Residue replacements in a minibinder against Apoptosis inhibitor 5

The target was Apoptosis inhibitor 5, with the sequence: MAATVEELYRNYGILADAKEDLSKHKEAYQVILDGVKGGPKEKRLAAQFIPKFFSSFPELADAAINAQLDLCEDEDVSIRRQAIKELPRFASGENLPRVADILTQLLQTDDSAEFNQVNTALISIFKIDAKGTLGGLFSQILQGEDVVRERAIKFLSSKLKTMPEDIMTKEALDCINCFFLRGVLCDFIGV

The starting binder was: MKEIIEILKYLIDKNPERFADAFIETMEEPIKFVGGDEEFRKKVREYFTEHKDDVVEMFKELLQ

Predicted complex (target, then binder):
Amino acid sequence: MAATVEELYRNYGILADAKEDLSKHKEAYQVILDGVKGGPKEKRLAAQFIPKFFSSFPELADAAINAQLDLCEDEDVSIRRQAIKELPRFASGENLPRVADILTQLLQTDDSAEFNQVNTALISIFKIDAKGTLGGLFSQILQGEDVVRERAIKFLSSKLKTMPEDIMTKEALDCINCFFLRGVLCDFIGV
Amino acid sequence: MKEIIEILKYLIDKNPERFADAFIETMEEPIKFVGGDEEFRKKVREYFTEHKDDVVEMFKELLQ
């Protein structure tokens, strides 16, 4: 169900005014998610409103991420850039590997500004949770399309050495060692 | 291929002992390799630490 600009602002106002009662206004957030089905004006508002209240509606996390992903794949480059810019705000807890997987898939873009935004977003969530981000990257390296795989590998080869030791912890190194060796050795031994 | 070798060099240089442990664990799972006593593990860690260039060359051959 599509929402109009007027409906998006009305429901944004409900959420912005709710304070400690925010989680009780699930229906207002659902209207905001419907903005991704509207025209360009609605999509631009949705791209900003969906991330702002995301943390308050964990039961709608999948729906919200799906809605933002639709905007990340919009035909309008200005809408895509706005939506991609906000993706790190979805990268909390168990959602972070999925956001990393989405960002990794978006590396296939032909737009240089969009590509830079995707790289910046990947770096930012890498610094939040290296293990989760590596999971998303290796999902595409092991099972993704050729273009995405190639670009994910290039991202890692260029960025790993720039990450300080408080980001590249022993746990993160164990994770990337495991993913890397499984990819290399299983392909050569057990493919 | 160049990028994969860069990642490999990074992982070995960063912490060769943990890379060696991951290598052993990877070999144990898919081929049921039974070589996990502490003395064997120590020797693998020492080799990966002291012979990094040889280890890189070995993986280069596997990747081709």
């Amino acid at each position: 169900m599509a929402a109009t600009v007027e409906e998006l602002y009305r429901n944004y106002g409900i959420l912005a005014d709710a304070k400690e009662d925010l989680s009780k206004h699930k229906e207002a957030y659902q209207v905001i998610l419907d903005g991704v089905k509207g025209g360009p004006k609605e999509k631009r508002l949705a791209a900003q409103f969906i991330p702002k209240f995301f943390s308050s509606f964990p039961e709608l996390a999948d729906a919200a991420i799906n809605a933002q992903l639709d905007l990340c794949e919009d035909e309008d480059v200005s809408i895509r850039r706005q939506a991609i810019k906000e993706l790190p705000r979805f990268a909390s807890g168990e959602n972070l590997p999925r956001v990393a997987d989405i960002l990794t898939q978006l590396l296939q873009t032909d737009d240089s500004a969009e590509f830079n935004q995707v790289n910046t977003a990947l770096i930012s969530i890498f610094k939040i949770d290296a293990k989760g981000t590596l999971g998303g990257l290796f999902s595409q390296i092991l099972q993704g399309e050729d273009v995405v795989r190639e670009r994910a590998i290039k991202f890692l080869s260029s960025k790993l050495k720039t990450m300080p030791e408080d980001i590249m912890t022993k746990e993160a190194l164990d994770c990337i060692n495991c993913f890397f060796l499984r990819g290399v050795l299983c392909d050569f031994i057990g493919v | 291929m160049k990028e994969i070798i860069e990642i490999l060099k990074y992982l070995i240089d960063k912490n060769p002992e943990r890379f060696a442990d991951a290598f052993i664990e990877t070999m144990e799972e898919p081929i049921k390799f039974v070589g996990g006593d502490e003395e064997f593990r120590k020797k693998v860690r020492e080799y990966f630490t002291e012979h990094k260039d040889d280890v890189v060359e070995m993986f280069k051959e596997l990747l081709q």

All structures, and all judgments of whether binding rose, fell or held steady, were computed rather than measured.

The first candidate combined Y10W and A22S. Binder Y10, in helix 1, lay against target L160 and K161, and binder A22, in helix 2, against target N177. In predicted binding, the pair was a step backward from the starting design, which remained the baseline, or best design so far. The candidate could not be placed reliably on the target, and neither replacement could be singled out.

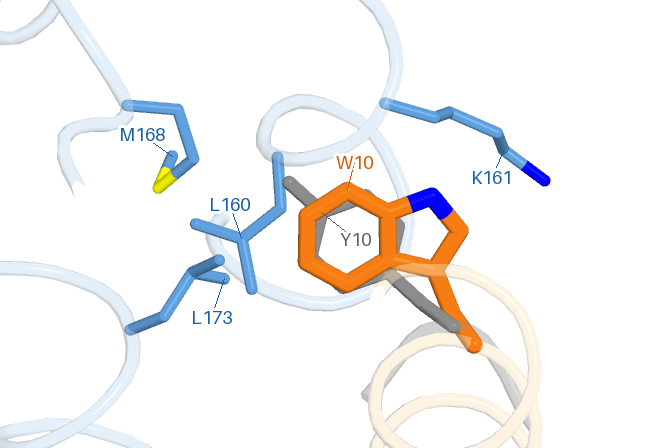
Y10W beside target L160, K161, M168 and L173, with the old side chain gray, the new one orange and target residues blue. In every panel, a dashed line is a polar contact in that particular model; the text goes by what most predictions agree on, which may be fewer bonds.

The next candidate carried E3M and N15F. E3, in helix 1, contacted target K154 and S157, while the loop residue N15 grazed target L173. The modelled interface was likely far worse than the baseline's. No dependable arrangement emerged, although removing an acid beside a target lysine may have contributed.

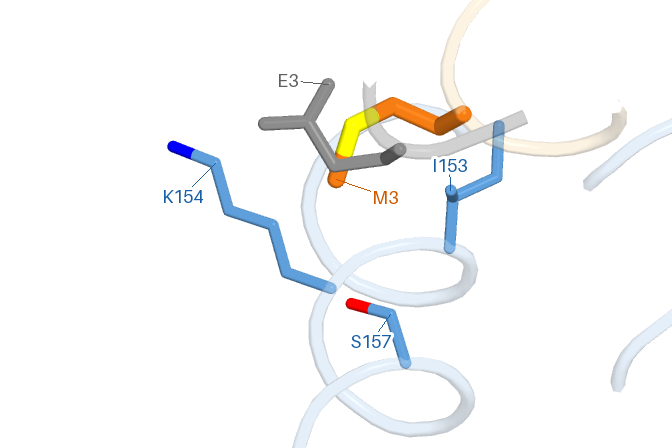
E3M with target I153, K154 and S157.

Y10H and F23Y altered two aromatic residues: Y10, against target L160 and K161, and F23, in helix 2, against target L181 and L185. The computed interface was plausibly far less stable than the baseline's. Its geometry was uncertain, but the smaller, more polar histidine may have covered target L160 poorly.

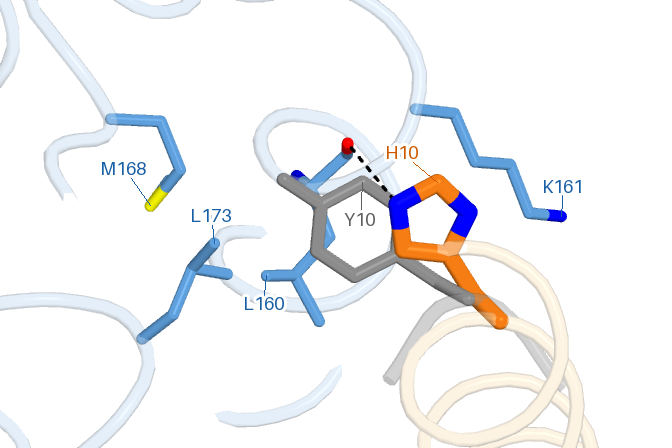
Y10H with target L160, K161, M168 and L173.

E3D, I4A and Y10W all fell in helix 1. E3 had touched target K154 and S157, I4 target I153 and F180, and Y10 target L160 and K161. This candidate was predicted to bind less strongly than the baseline. Without a trustworthy model of the complex, lost nonpolar contact at binder position 4 was only a possible cause.

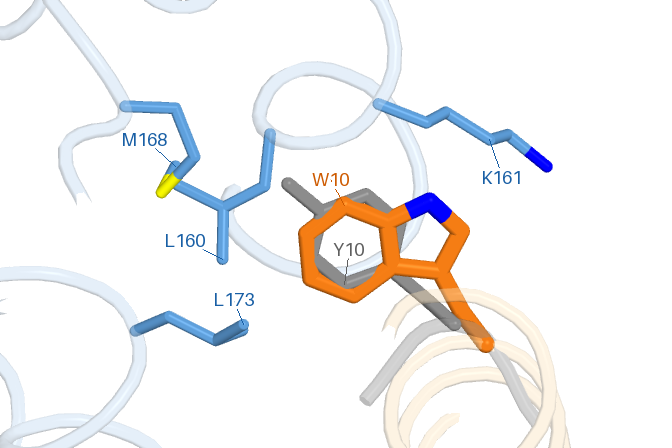
Y10W with target L160, K161, M168 and L173.

F23Y alone added a hydroxyl to the ring resting on target L181 and L185. In predicted binding, it was an improvement, and it entered the baseline. Y23 kept its contact with target L181 but not L185, while binder T26 and L62 lost target L185 and F188, respectively. These contacts did not explain the gain. The result did, however, point to Y10H as the likely liability in the earlier pairing.

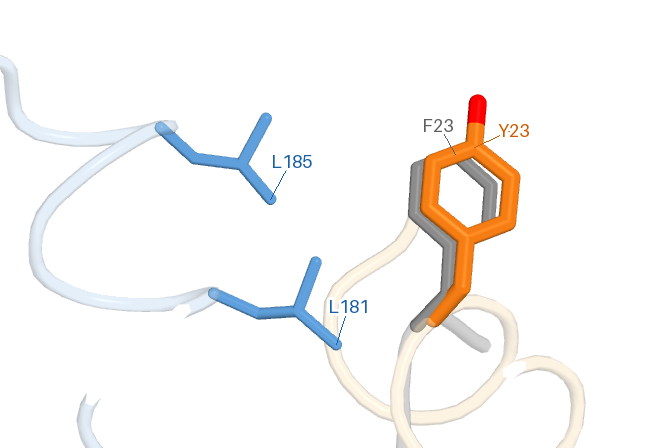
F23Y with target L181 and L185.

E6D, Y10W and E61R followed. E6, in helix 1, only brushed target S157; Y10 met target L160 and K161; and E61, in helix 4, had no persistent target contact. The modelled interface was likely better than the baseline's, and all three were carried forward. W10 retained the tyrosine's partners and also reached target M168 and L173, whereas D6 and R61 made no lasting contact. Binder N15 settled against target L173, and binder L63 against target F188. The larger indole ring plausibly covered more nonpolar surface, but its effect was not isolated, and Y10W had also appeared in candidates that fared worse.

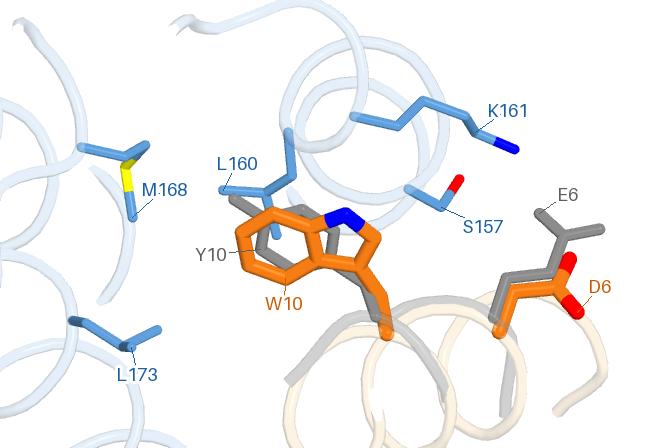
Y10W and E6D with target S157, L160, K161, M168 and L173.

Another candidate joined I4A, A22S and T26V. I4 had contacted target I153 and F180, A22 target N177, and T26, in helix 2, target L181 and R182. The computed interface was plausibly much less stable than the baseline's. A4 scarcely reached the isoleucine's partners, S22 hydrogen-bonded to target N177, and V26 lay against target C178 and R182. Binder L8 and L11 lost target F180 and binder W10 lost target M168, although binder L62 gained target V184 and F188. Looser packing along helix 1 may have been part of the cost.

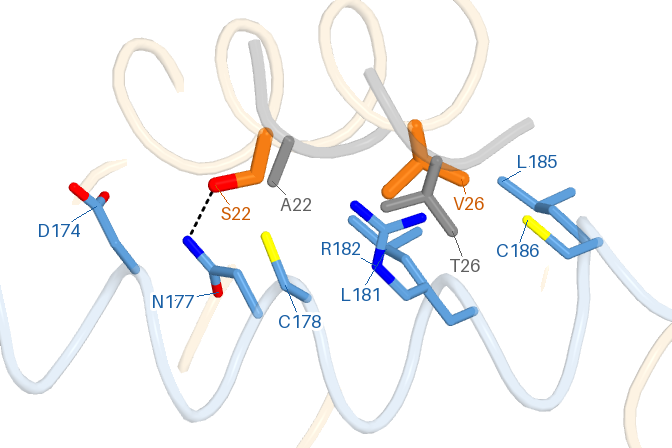
T26V and A22S with target N177, C178, L181, R182 and neighbouring residues.

E3D was then paired with A22S, shortening the acid beside target K154 and S157 and adding a hydroxyl beside target N177. In the prediction, this candidate seemed to bind far less strongly than the baseline. D3 formed a salt bridge with target K154 and a hydrogen bond with target S157, and S22 hydrogen-bonded to target N177. Binder N15 lost target L173. The added polar bonds apparently failed to offset some other penalty.

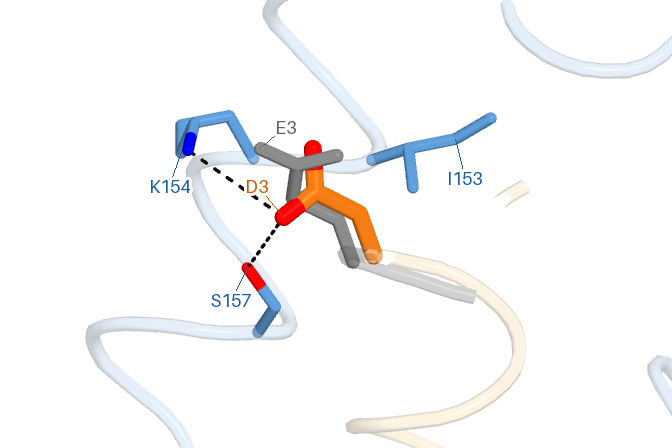
E3D with target I153, K154 and S157.

A22S was next made alone, replacing the alanine against target N177. In predicted binding, it was a large step backward from the baseline. S22 again hydrogen-bonded to target N177, and binder N15 again lost target L173. This replacement was thus sufficient for a large loss, and could have accounted for the preceding one. Perhaps stripping water from the hydroxyl, or fitting it into a tight space, cost more than the hydrogen bond returned.

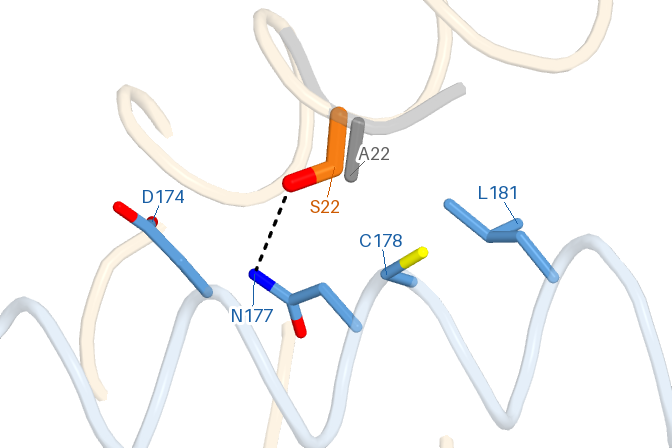
A22S with target D174, N177, C178 and L181.

L11M, A22E and L63F came together. L11, in helix 1, had touched target I176 and F180; A22 target N177; and L63, in helix 4, target V184 and F188. The modelled interface was likely far worse than the baseline's, and no binding mode was well defined. A long, charged glutamate might have suited binder position 22 no better than serine did, though the other replacements could also have contributed.

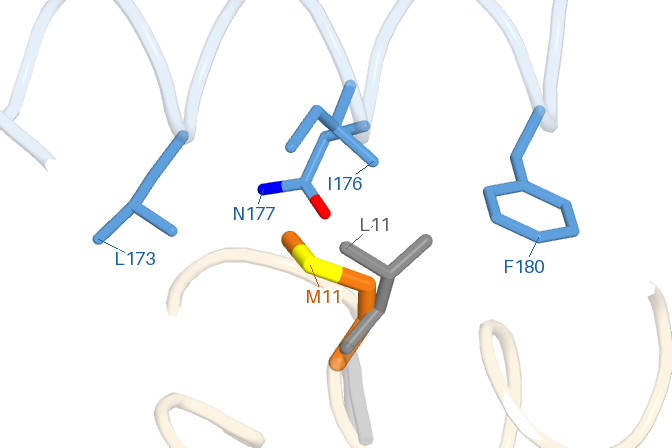
L11M with target L173, I176, N177 and F180.

M1N and I4A changed the binder's first residue, which had no regular target partner, and the isoleucine against target I153 and F180. The computed interface was plausibly far less stable than the baseline's. N1 remained unengaged, and A4 made only glancing contact. Binder W10, T26 and L63 lost target M168, L181 and F188, respectively, while binder I7 and L62 gained contacts. Alanine was probably too short to fill the space left by isoleucine, although I4A was never tested alone.

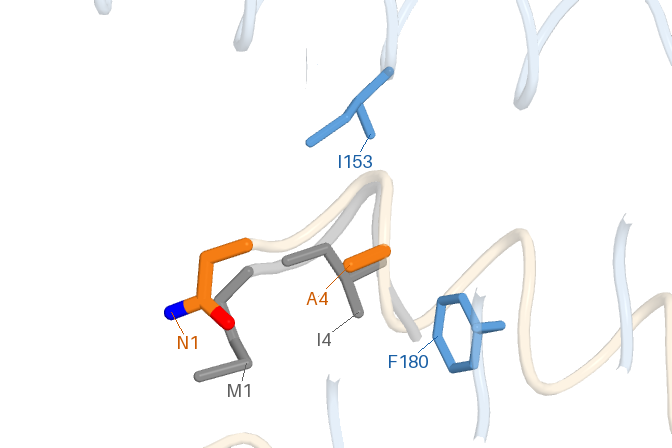
I4A and M1N with target I153 and F180.

E3D was next combined with H51R. E3 lay against target K154 and S157, and H51, in a loop, had no consistent target contact. The candidate was predicted to bind more strongly than the baseline, and both replacements were kept. D3 preserved both contacts and added a hydrogen bond to target S157, while R51 stayed unengaged. Binder T26 lost target L181, and binder L63 lost target F188. The shorter acid may have been better placed for hydrogen bonding, with any benefit masked earlier by I4A or A22S, but an indirect effect of H51R could not be excluded.

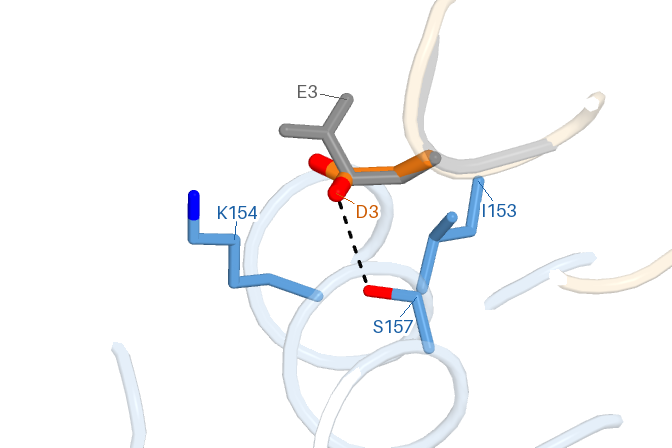
E3D with target I153, K154 and S157.

M1N, N15D and A22S were then introduced. M1 had no stable partner, N15 rested on target L173, and A22 on target N177. In predicted binding, the combination fell far behind the baseline. D15 only skimmed target L173, and S22 hydrogen-bonded to target N177, which binder L11 now also touched. Binder I4 lost target I153 and F180, and binder L8 also lost F180. The serine was a likely contributor, possibly compounded by looser helix 1 packing.

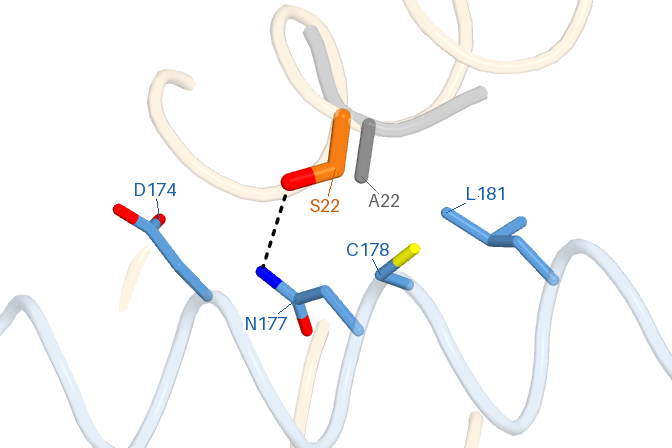
A22S with target D174, N177, C178 and L181.

A22S, P30Q and V34P all lay in helix 2, where A22 touched target N177 and the other two residues had no sustained target contact. The modelled interface was likely much worse than the baseline's, and the binder's position was uncertain. Beyond the probable cost of serine, a proline at position 34 might have distorted the helix by removing a backbone hydrogen bond donor.

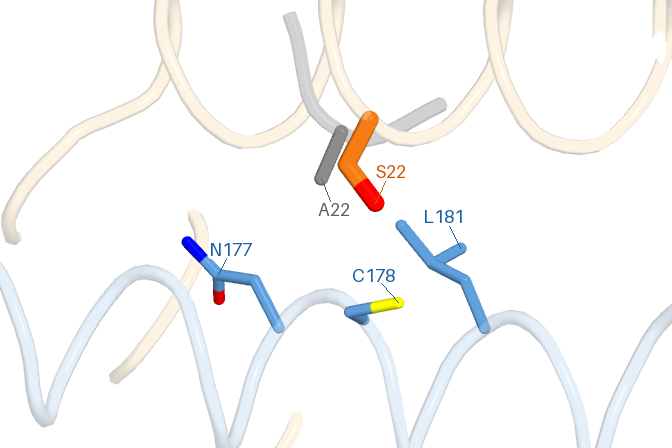
A22S with target N177, C178 and L181, with the candidate superimposed on the baseline's pose.

I7Q replaced a helix 1 isoleucine that sat among target I153, L156, S157 and F180. The computed interface was plausibly far less stable than the baseline's. No reliable complex was obtained, but a polar amide would be expected to fit poorly in this largely hydrophobic patch.

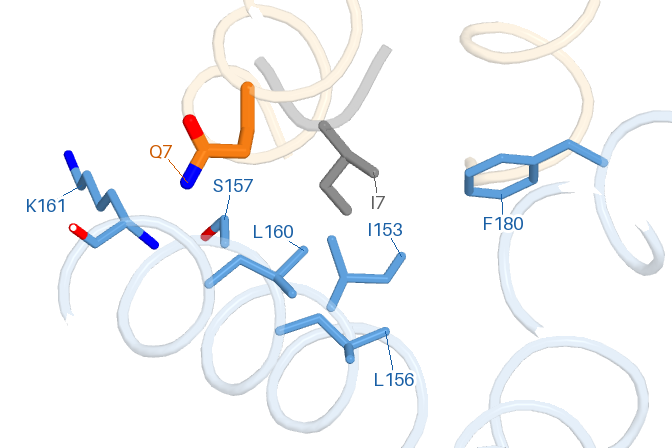
I7Q with target I153, L156, S157, L160, K161 and F180.

R18N and M27Y both altered helix 2. R18 had formed a salt bridge with target D174 while lying against the like-charged target K170, and M27 had touched target L185. In the prediction, the candidate seemed to bind much less strongly than the baseline. N18 hydrogen-bonded to target K170 and D174, and Y27 lay against target L181 and hydrogen-bonded to its backbone. Binder T26 regained target L181, but binder positions 23, 26 and 27 all lost target L185, and binder L8 lost target F180. The new hydrogen bonds probably did not make up for the lost salt bridge and nonpolar contacts.

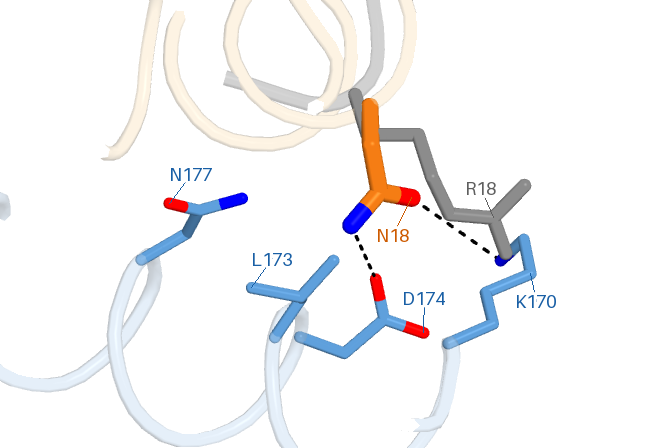
R18N with target K170, L173, D174 and N177.

The best design overall carried E3D, E6D, Y10W, F23Y, H51R and E61R. It was predicted to bind far better than the starting design, and its interface was modelled with confidence. Its sequence was: MKDIIDILKWLIDKNPERFADAYIETMEEPIKFVGGDEEFRKKVREYFTERKDDVVEMFKRLLQ

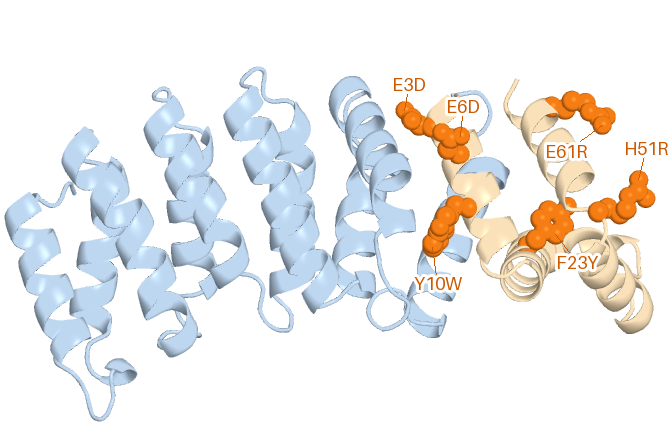
The final complex, with the target pale blue, the binder pale orange and side chains that differ from the start as orange spheres.

Overall, the predictions favored a hydrophobic binder face with a few polar contacts around it. In helix 1, binder I4, I7, L8 and L11 covered target I153, L156, I176 and F180, and a large aromatic, binder W10, spanned target L160, K161, M168 and L173. Binder F19, Y23, T26, M27, F59 and L63 covered the region around target L181, V184 and L185, with tyrosine preferred to phenylalanine at position 23. Binder position 22, against target N177, fared best as a small, nonpolar alanine. The favored design also had a short acid, binder D3, hydrogen-bonded to target S157, and salt bridges from binder K14 and R18 to target E165 and D174, respectively.

The predictions argued most directly against serine at binder position 22 and glutamine at position 7. On the weaker evidence of combined replacements, they also disfavored alanine at position 4, histidine at 10, glutamate at 22, replacing N15, and R18N with M27Y. Added hydrogen bonds were no guarantee of better predicted binding, particularly where a polar group took the place of a nonpolar one at the interface.